# Mutating a minibinder against a Roseobacteraceae metal-binding protein

The target was a metal-binding protein from Roseobacteraceae.

Target sequence: MHKRHFLIATASFLVVRPALAAGTSTLKVAKSPTCGCCTAWVEQMREAGFAVDTQDVDQDTLYALKDRLGITPDLEGCHTATIGDYFIEGHVPAEDIRRLLANATEARGIAVPGMPMGSPGMDMGGAREAYDVVLVLKDGSTQVFARHS

Starting binder: QLKEYFQHSYNRMKRIIKRAKNTSKKEKRKLMKKLDKIMKKAKKYINSPKVMKIAMKMKMFMKMVMKLQ

Co-folded model of the target and the binder:
Amino acid sequence: MHKRHFLIATASFLVVRPALAAGTSTLKVAKSPTCGCCTAWVEQMREAGFAVDTQDVDQDTLYALKDRLGITPDLEGCHTATIGDYFIEGHVPAEDIRRLLANATEARGIAVPGMPMGSPGMDMGGAREAYDVVLVLKDGSTQVFARHS
Amino acid sequence: QLKEYFQHSYNRMKRIIKRAKNTSKKEKRKLMKKLDKIMKKAKKYINSPKVMKIAMKMKMFMKMVMKLQ
Repeated sequence: MHKRHFLIATASFLVVRPALAAGTSTLKVAKSPTCGCCTAWVEQMREAGFAVDTQDVDQDTLYALKDRLGITPDLEGCHTATIGDYFIEGHVPAEDIRRLLANATEARGIAVPGMPMGSPGMDMGGAREAYDVVLVLKDGSTQVFARHS
Repeated sequence: QLKEYFQHSYNRMKRIIKRAKNTSKKEKRKLMKKLDKIMKKAKKYINSPKVMKIAMKMKMFMKMVMKLQ
């Protein structure tokens, strides 16, 4: 058990060191062309050291992408990103993306549902909501990945 | 950004309702609780004149949703 899991994880790490992978892996972001908060989120990811490639799509294309990725409506954010084999849904903090990649967590991805005030890209003059980053497992079940307040 | 917040909330509520009609009773109950939470949060910001039209649409839609419960 421990040795089999360690060997699998070690082989995965030879592709990239997870922290350096954040600098060499690209966030691919699908968003509406007029979404200002999505653009603000993208800028924060670039400032945090991520390479970011954006694609403006219409809303129906965006919803089809979410459906294909297994992002249910209760998890939806305003924009949808991928990095490696993970989805990154909505206004996810860069630190949580880094932790996901560093741990190589077995999951579909992580999500911040909605557009919580104070989340990255949602600076509303100091207003802040508590929110969770939700981990979405391969079977579609969810856990809390991070809590922000 | 407040207009974007309401537009996203409205669209998300519509998509939650669509899924709730086509899923298990257990998941429907979870989705309806989430829907209520979205409505309560949106009510905190509903007084802005710039978003009045979408806010009114959302109020009407929430009233319809309450009838389905």

Every effect reported here rests on how a structure prediction model scored the interface, so structures and outcomes alike were computed, not measured.

## The helix 1 arginines

The first step, p.Arg15Met, ranked far worse than the starting design. On binder helix 1, Arg15 had formed salt bridges with target Asp67 and Glu76 and lain against Tyr63 and Pro73. With methionine, the binder could not be placed reliably. Methionine is long but uncharged, which suggested that this acidic patch needed a positive partner.

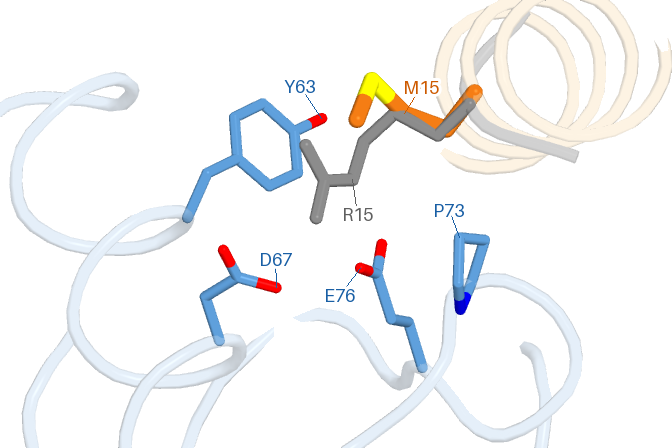
The p.Arg15Met site, with the old side chain in gray, the new one in orange, and target Tyr63, Asp67, Pro73 and Glu76 in blue. Dashes in these pictures mark polar contacts in a single prediction; the description keeps to bonds found in a majority of the models.

One turn earlier, p.Arg12Leu was predicted to be strongly deleterious. Binder Arg12 had hydrogen-bonded to the backbone of target Asp74 and rested on Pro113. Leucine's side chain cannot donate such a bond, a plausible cause, although the mutant's placement was too uncertain to inspect.

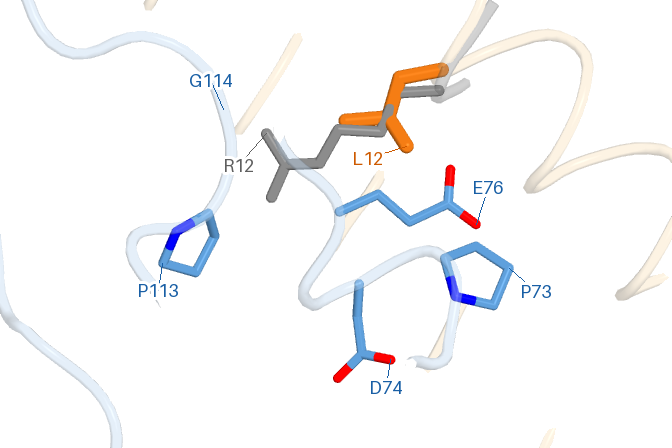
Mutation p.Arg12Leu with target Pro73, Asp74, Glu76, Pro113 and Gly114.

At the same position, p.Arg12Gly ranked worse, again without a dependable binding arrangement. Glycine offers no side chain and tends to loosen helices, so why it cost less than leucine was unclear. The starting design remained the baseline.

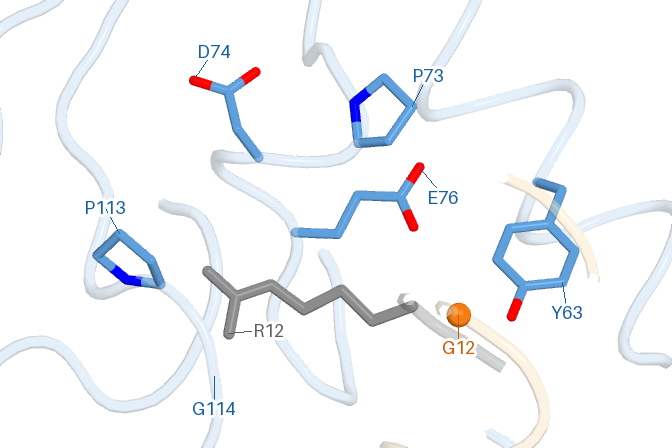
Mutation p.Arg12Gly near target Pro73, Asp74, Pro113 and Gly114.

## Helix 3, behind the contact face

The mutation p.Ala55Tyr ranked better and was carried forward. Neither residue at this helix 3 position touched the target consistently, but a salt bridge appeared between binder Lys41 and target Glu129. Any benefit was presumably indirect, perhaps through an adjustment in how the binder's helices sat together.

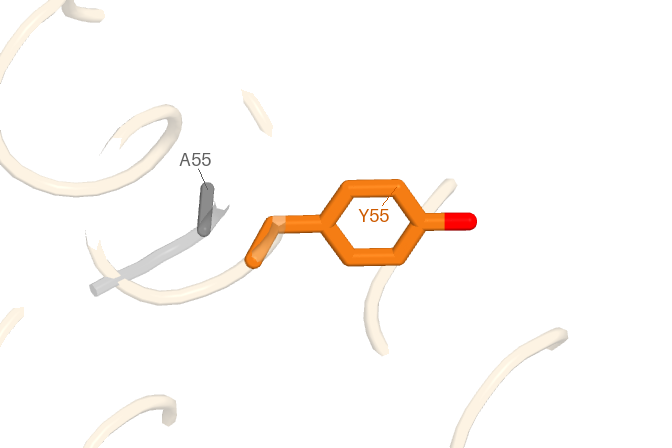
Mutation p.Ala55Tyr, with no target residue near enough to draw.

## Along the face of helix 1

Next, p.His8Phe was predicted to be beneficial and joined the baseline. Binder His8 had hydrogen-bonded to the backbone of target Glu76 and contacted Gly77, Gly114 and Met115. Phenylalanine gave up the bond, kept the packing and added target Cys78, while binder Arg12 gained a hydrogen bond to the backbone of target Pro73. A flat, nonpolar ring probably suited this surface of glycines and sulfur-containing side chains.

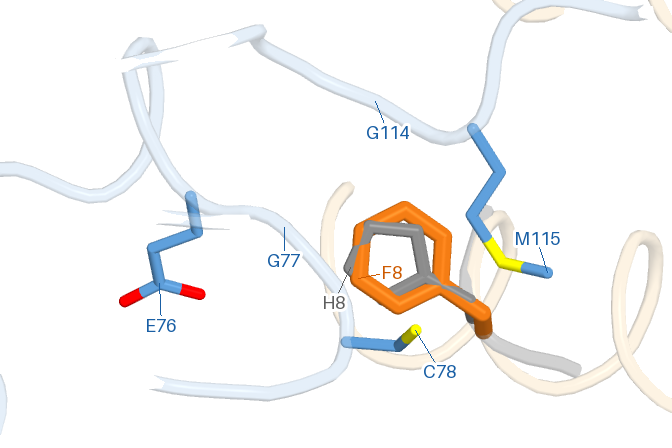
Mutation p.His8Phe among target Glu76, Gly77, Cys78, Gly114 and Met115.

At the binder's N-terminus, p.Gln1Phe was expected to hurt and was not kept. Glutamine had touched target Met124, and phenylalanine reached Gly36 and Cys37 as well. The contacts did not explain the decline, but a wider footprint was evidently no guarantee of a better ranking.

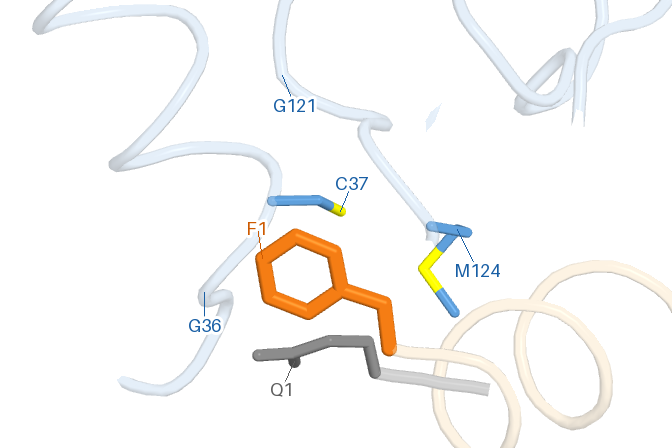
Mutation p.Gln1Phe beside target Gly36, Cys37, Gly121 and Met124.

The step p.Phe8Gln ranked worse than the baseline. Glutamine still met target Cys78 and Met115 but no longer covered Gly77 and Gly114, and binder Arg12 lost its bond to target Pro73. Glycines leave the backbone exposed, and a flexible polar chain probably covered it less well than a ring.

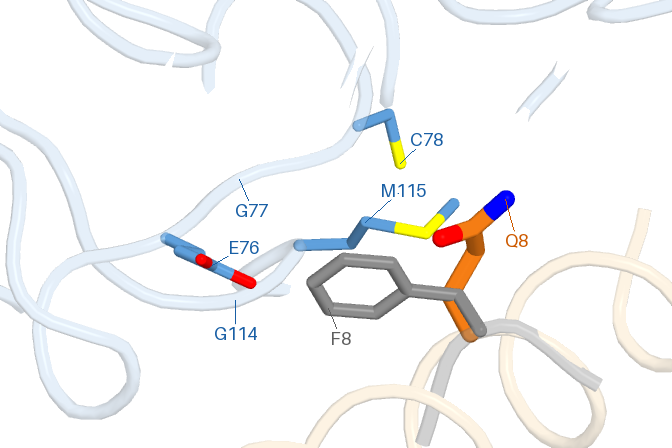
Mutation p.Phe8Gln with target Gly77, Cys78, Gly114 and Met115.

With p.Phe8Asn, the prediction was strongly deleterious. Of the ring's target partners, asparagine retained only Met115. Binder Arg12 traded its backbone bond at target Pro73 for one at Glu76. The shorter amide seemed to fill even less of the site than glutamine, and Phe8 stayed.

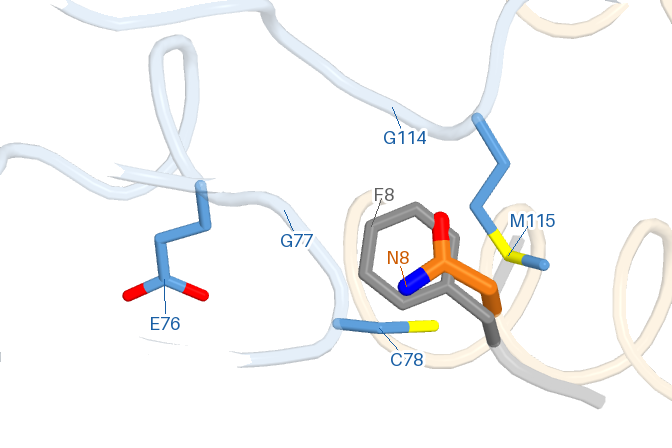
Mutation p.Phe8Asn facing target Glu76, Gly77, Cys78, Gly114 and Met115.

Farther along the helix, p.Arg15Ala ranked far worse. Alanine lost the salt bridges to target Asp67 and Glu76 and scarcely reached Tyr63, Pro73 or Glu76. Binder Arg19 and Lys34 formed new salt bridges with target Asp67 and Asp74, respectively, without making up the loss. Together with the methionine result, this argued for both reach and positive charge at position 15.

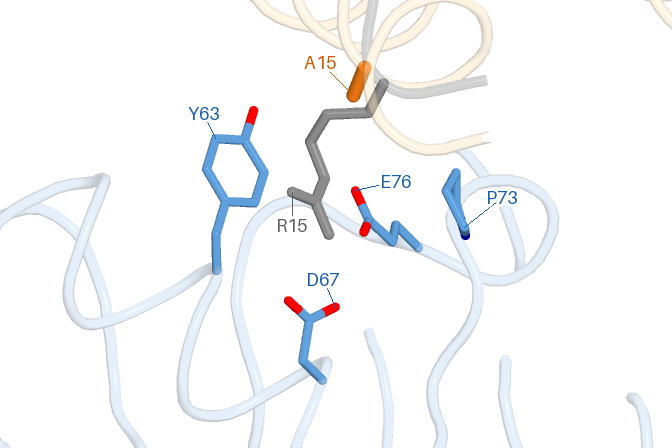
Mutation p.Arg15Ala opposite target Tyr63, Asp67, Pro73 and Glu76.

Adding a hydroxyl through p.Phe8Tyr was expected to hurt badly. Tyrosine held on to target Cys78 and Met115 but lost Gly77 and Gly114, and the bond from binder Arg12 to target Pro73 disappeared. Aromatic character alone was therefore not enough. The site may have lacked room or a partner for the hydroxyl, displacing the ring.

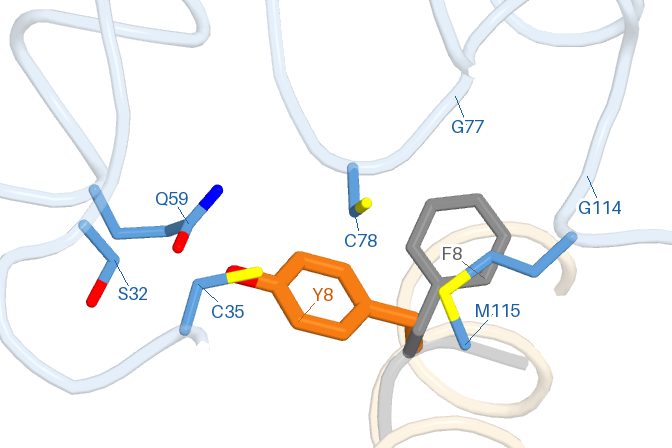
Mutation p.Phe8Tyr amid target Ser32, Cys35, Gln59, Gly77, Cys78, Gly114 and Met115.

The mutation p.Ile16Met was predicted to be neutral, leaving the baseline unchanged. In that baseline, Ile16 touched target Pro73, whereas methionine also reached Asp74. Other contacts shifted in both directions: target Met117, for example, lost binder Tyr5 and gained Tyr55. Either hydrophobic side chain appeared adequate at position 16.

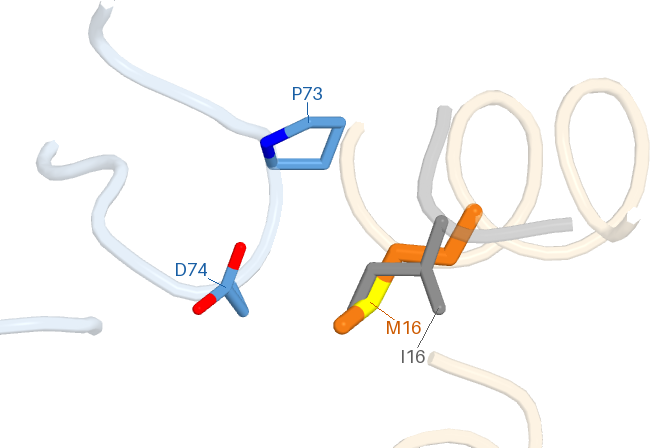
Mutation p.Ile16Met next to target Pro73 and Asp74.

Back at position 8, p.Phe8Val ranked worse. Valine contacted target Cys78 and Met115 but missed both glycines, and binder Arg12 again lost its bond to target Pro73. Being nonpolar did not suffice, so the preference for phenylalanine probably reflected its size and flat shape as well.

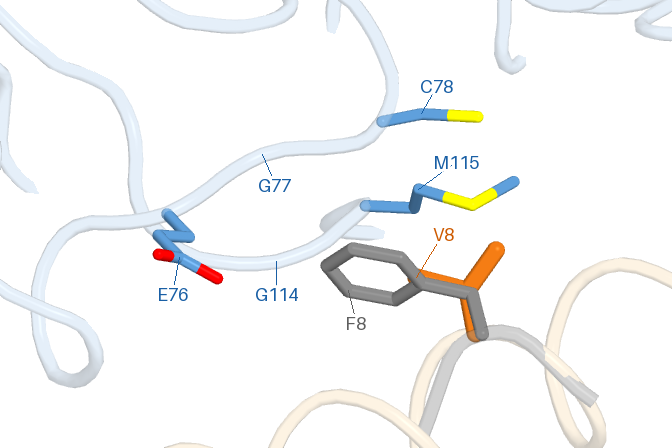
Mutation p.Phe8Val with target Gly77, Cys78, Gly114 and Met115.

## The target's methionine and cysteine loops

On helix 1, p.Tyr5Ile was predicted to be strongly deleterious. Binder Tyr5 had lain across target Met115 and Met117. Isoleucine kept Met115 but exchanged Met117 for Met122 and Met124, and binder Glu4 lost its hydrogen bond to the backbone of target Cys37. Methionines often pack well against aromatic rings, and a branched aliphatic chain was apparently a poor substitute.

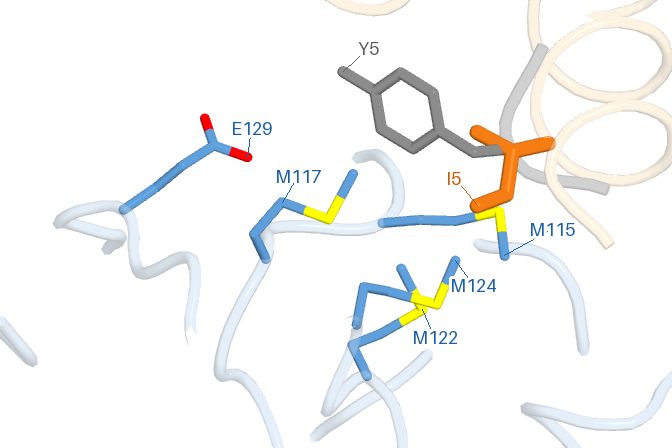
Mutation p.Tyr5Ile among target Met115, Met117, Met122 and Met124.

On helix 2, p.Tyr45Met was expected to hurt. The tyrosine had spanned target Met117 and Glu129, while methionine touched only Met117. Binder Gln1 also left target Met124, and binder Glu4 lost its bond to target Cys37. These distant losses suggested that the ring helped seat the whole binder, and it was retained.

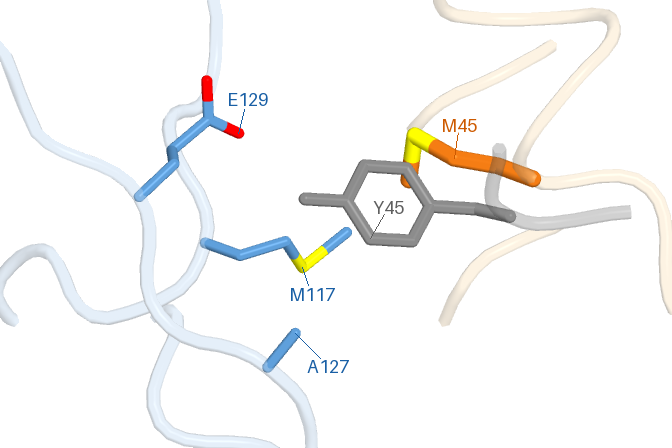
Mutation p.Tyr45Met beside target Met117, Ala127 and Glu129.

Removing a charge with p.Glu4Gln left the ranking about the same. Like glutamate, glutamine rested against target Cys35 and hydrogen-bonded to the backbone of Gly36, but it lacked the bond to Cys37. That bond and the charge thus seemed dispensable, so losing the bond was unlikely to explain the two preceding results by itself. The baseline kept Glu4.

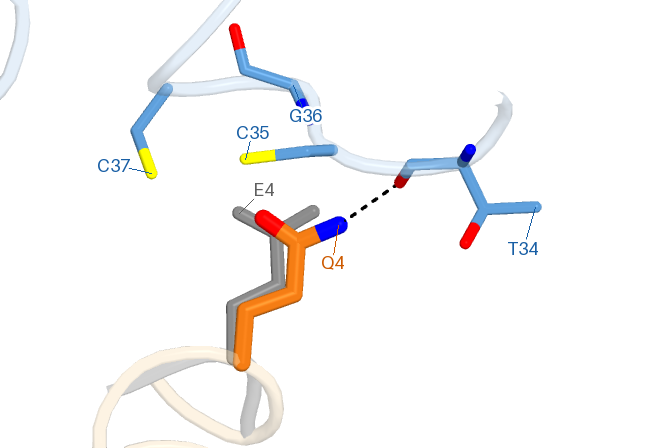
Mutation p.Glu4Gln at target Thr34, Cys35, Gly36 and Cys37.

The neighboring mutation p.Tyr5Ser ranked far worse. Serine touched target Met115 but not Met117, and the bond from binder Glu4 to target Cys37 was again absent. Neither a small hydroxyl-bearing residue nor isoleucine had replaced tyrosine, which pointed to the ring's span across both methionines as the useful feature.

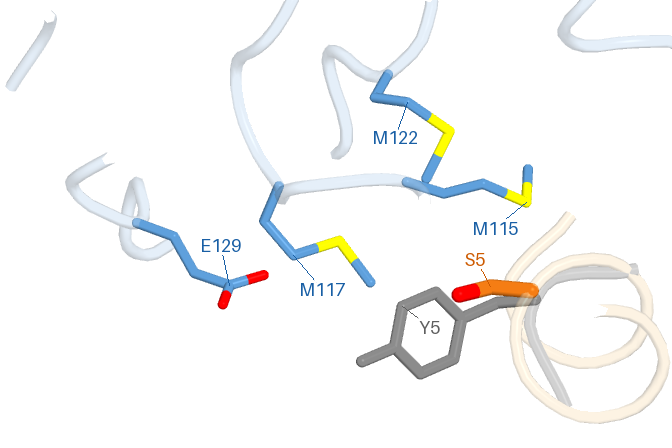
Mutation p.Tyr5Ser with target Met115, Met117, Met122 and Glu129.

## Between target Pro73 and Pro113

In the middle of helix 1, p.Arg12Trp ranked better and became the baseline. Arginine had hydrogen-bonded to the backbones of target Pro73 and Asp74. Tryptophan kept the Pro73 bond and lay against Pro113 and Gly114, while binder Arg15 lost its packing on target Glu76 but retained the salt bridge. Arginine and tryptophan both carry a side-chain NH donor, which leucine and glycine lack. The indole probably did better by combining that donor with a broad, rigid packing surface.

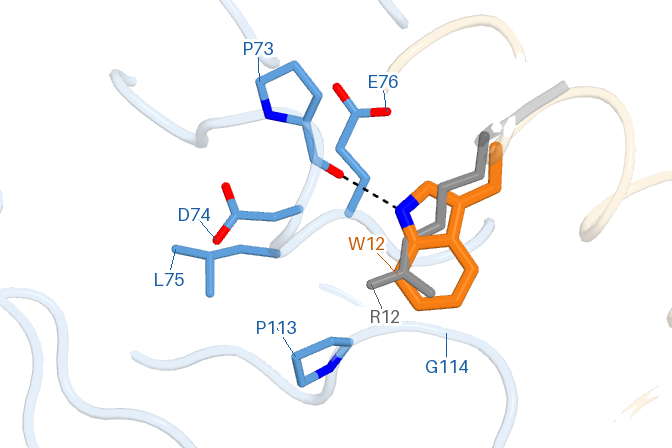
Mutation p.Arg12Trp with target Pro73, Asp74, Leu75, Glu76, Pro113 and Gly114.

## The interface as a whole

The best design combined p.Ala55Tyr, p.His8Phe and p.Arg12Trp. It ranked far better than the start, and its interface was predicted with confidence.

Final binder: QLKEYFQFSYNWMKRIIKRAKNTSKKEKRKLMKKLDKIMKKAKKYINSPKVMKIYMKMKMFMKMVMKLQ

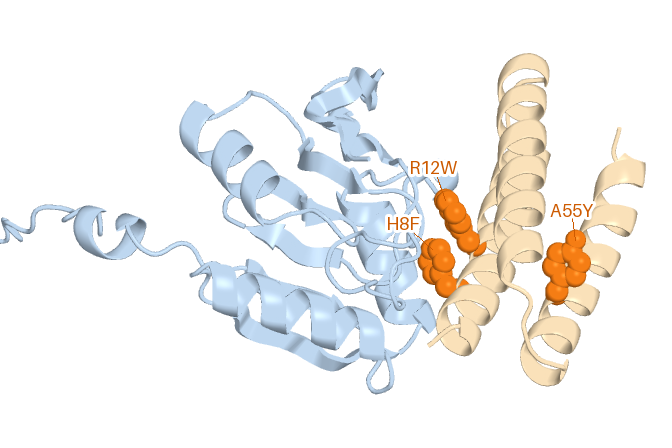
The final complex, with the target in pale blue, the binder in pale orange and the side chains that differ from the start as orange spheres.

The predictions favored an interface carried mainly by binder helix 1. They preferred tyrosine at position 5 across target Met115 and Met117, and phenylalanine at 8 over target Gly77, Cys78, Gly114 and Met115. Position 12 did best with a large hydrogen-bond donor, tryptophan above arginine, and position 15 with arginine paired to target Asp67 and Glu76. Binder Tyr45 added support from helix 2, and Tyr55 seemed to help indirectly. Positions 4 and 16 each tolerated the conservative mutation tried.

The predictions disfavored removing the charge at binder position 15, giving up the rings at 5 or 45, placing leucine or glycine at 12, or putting phenylalanine at 1. At position 8 they favored a close fit, penalizing both amides, valine and even the single extra hydroxyl of tyrosine.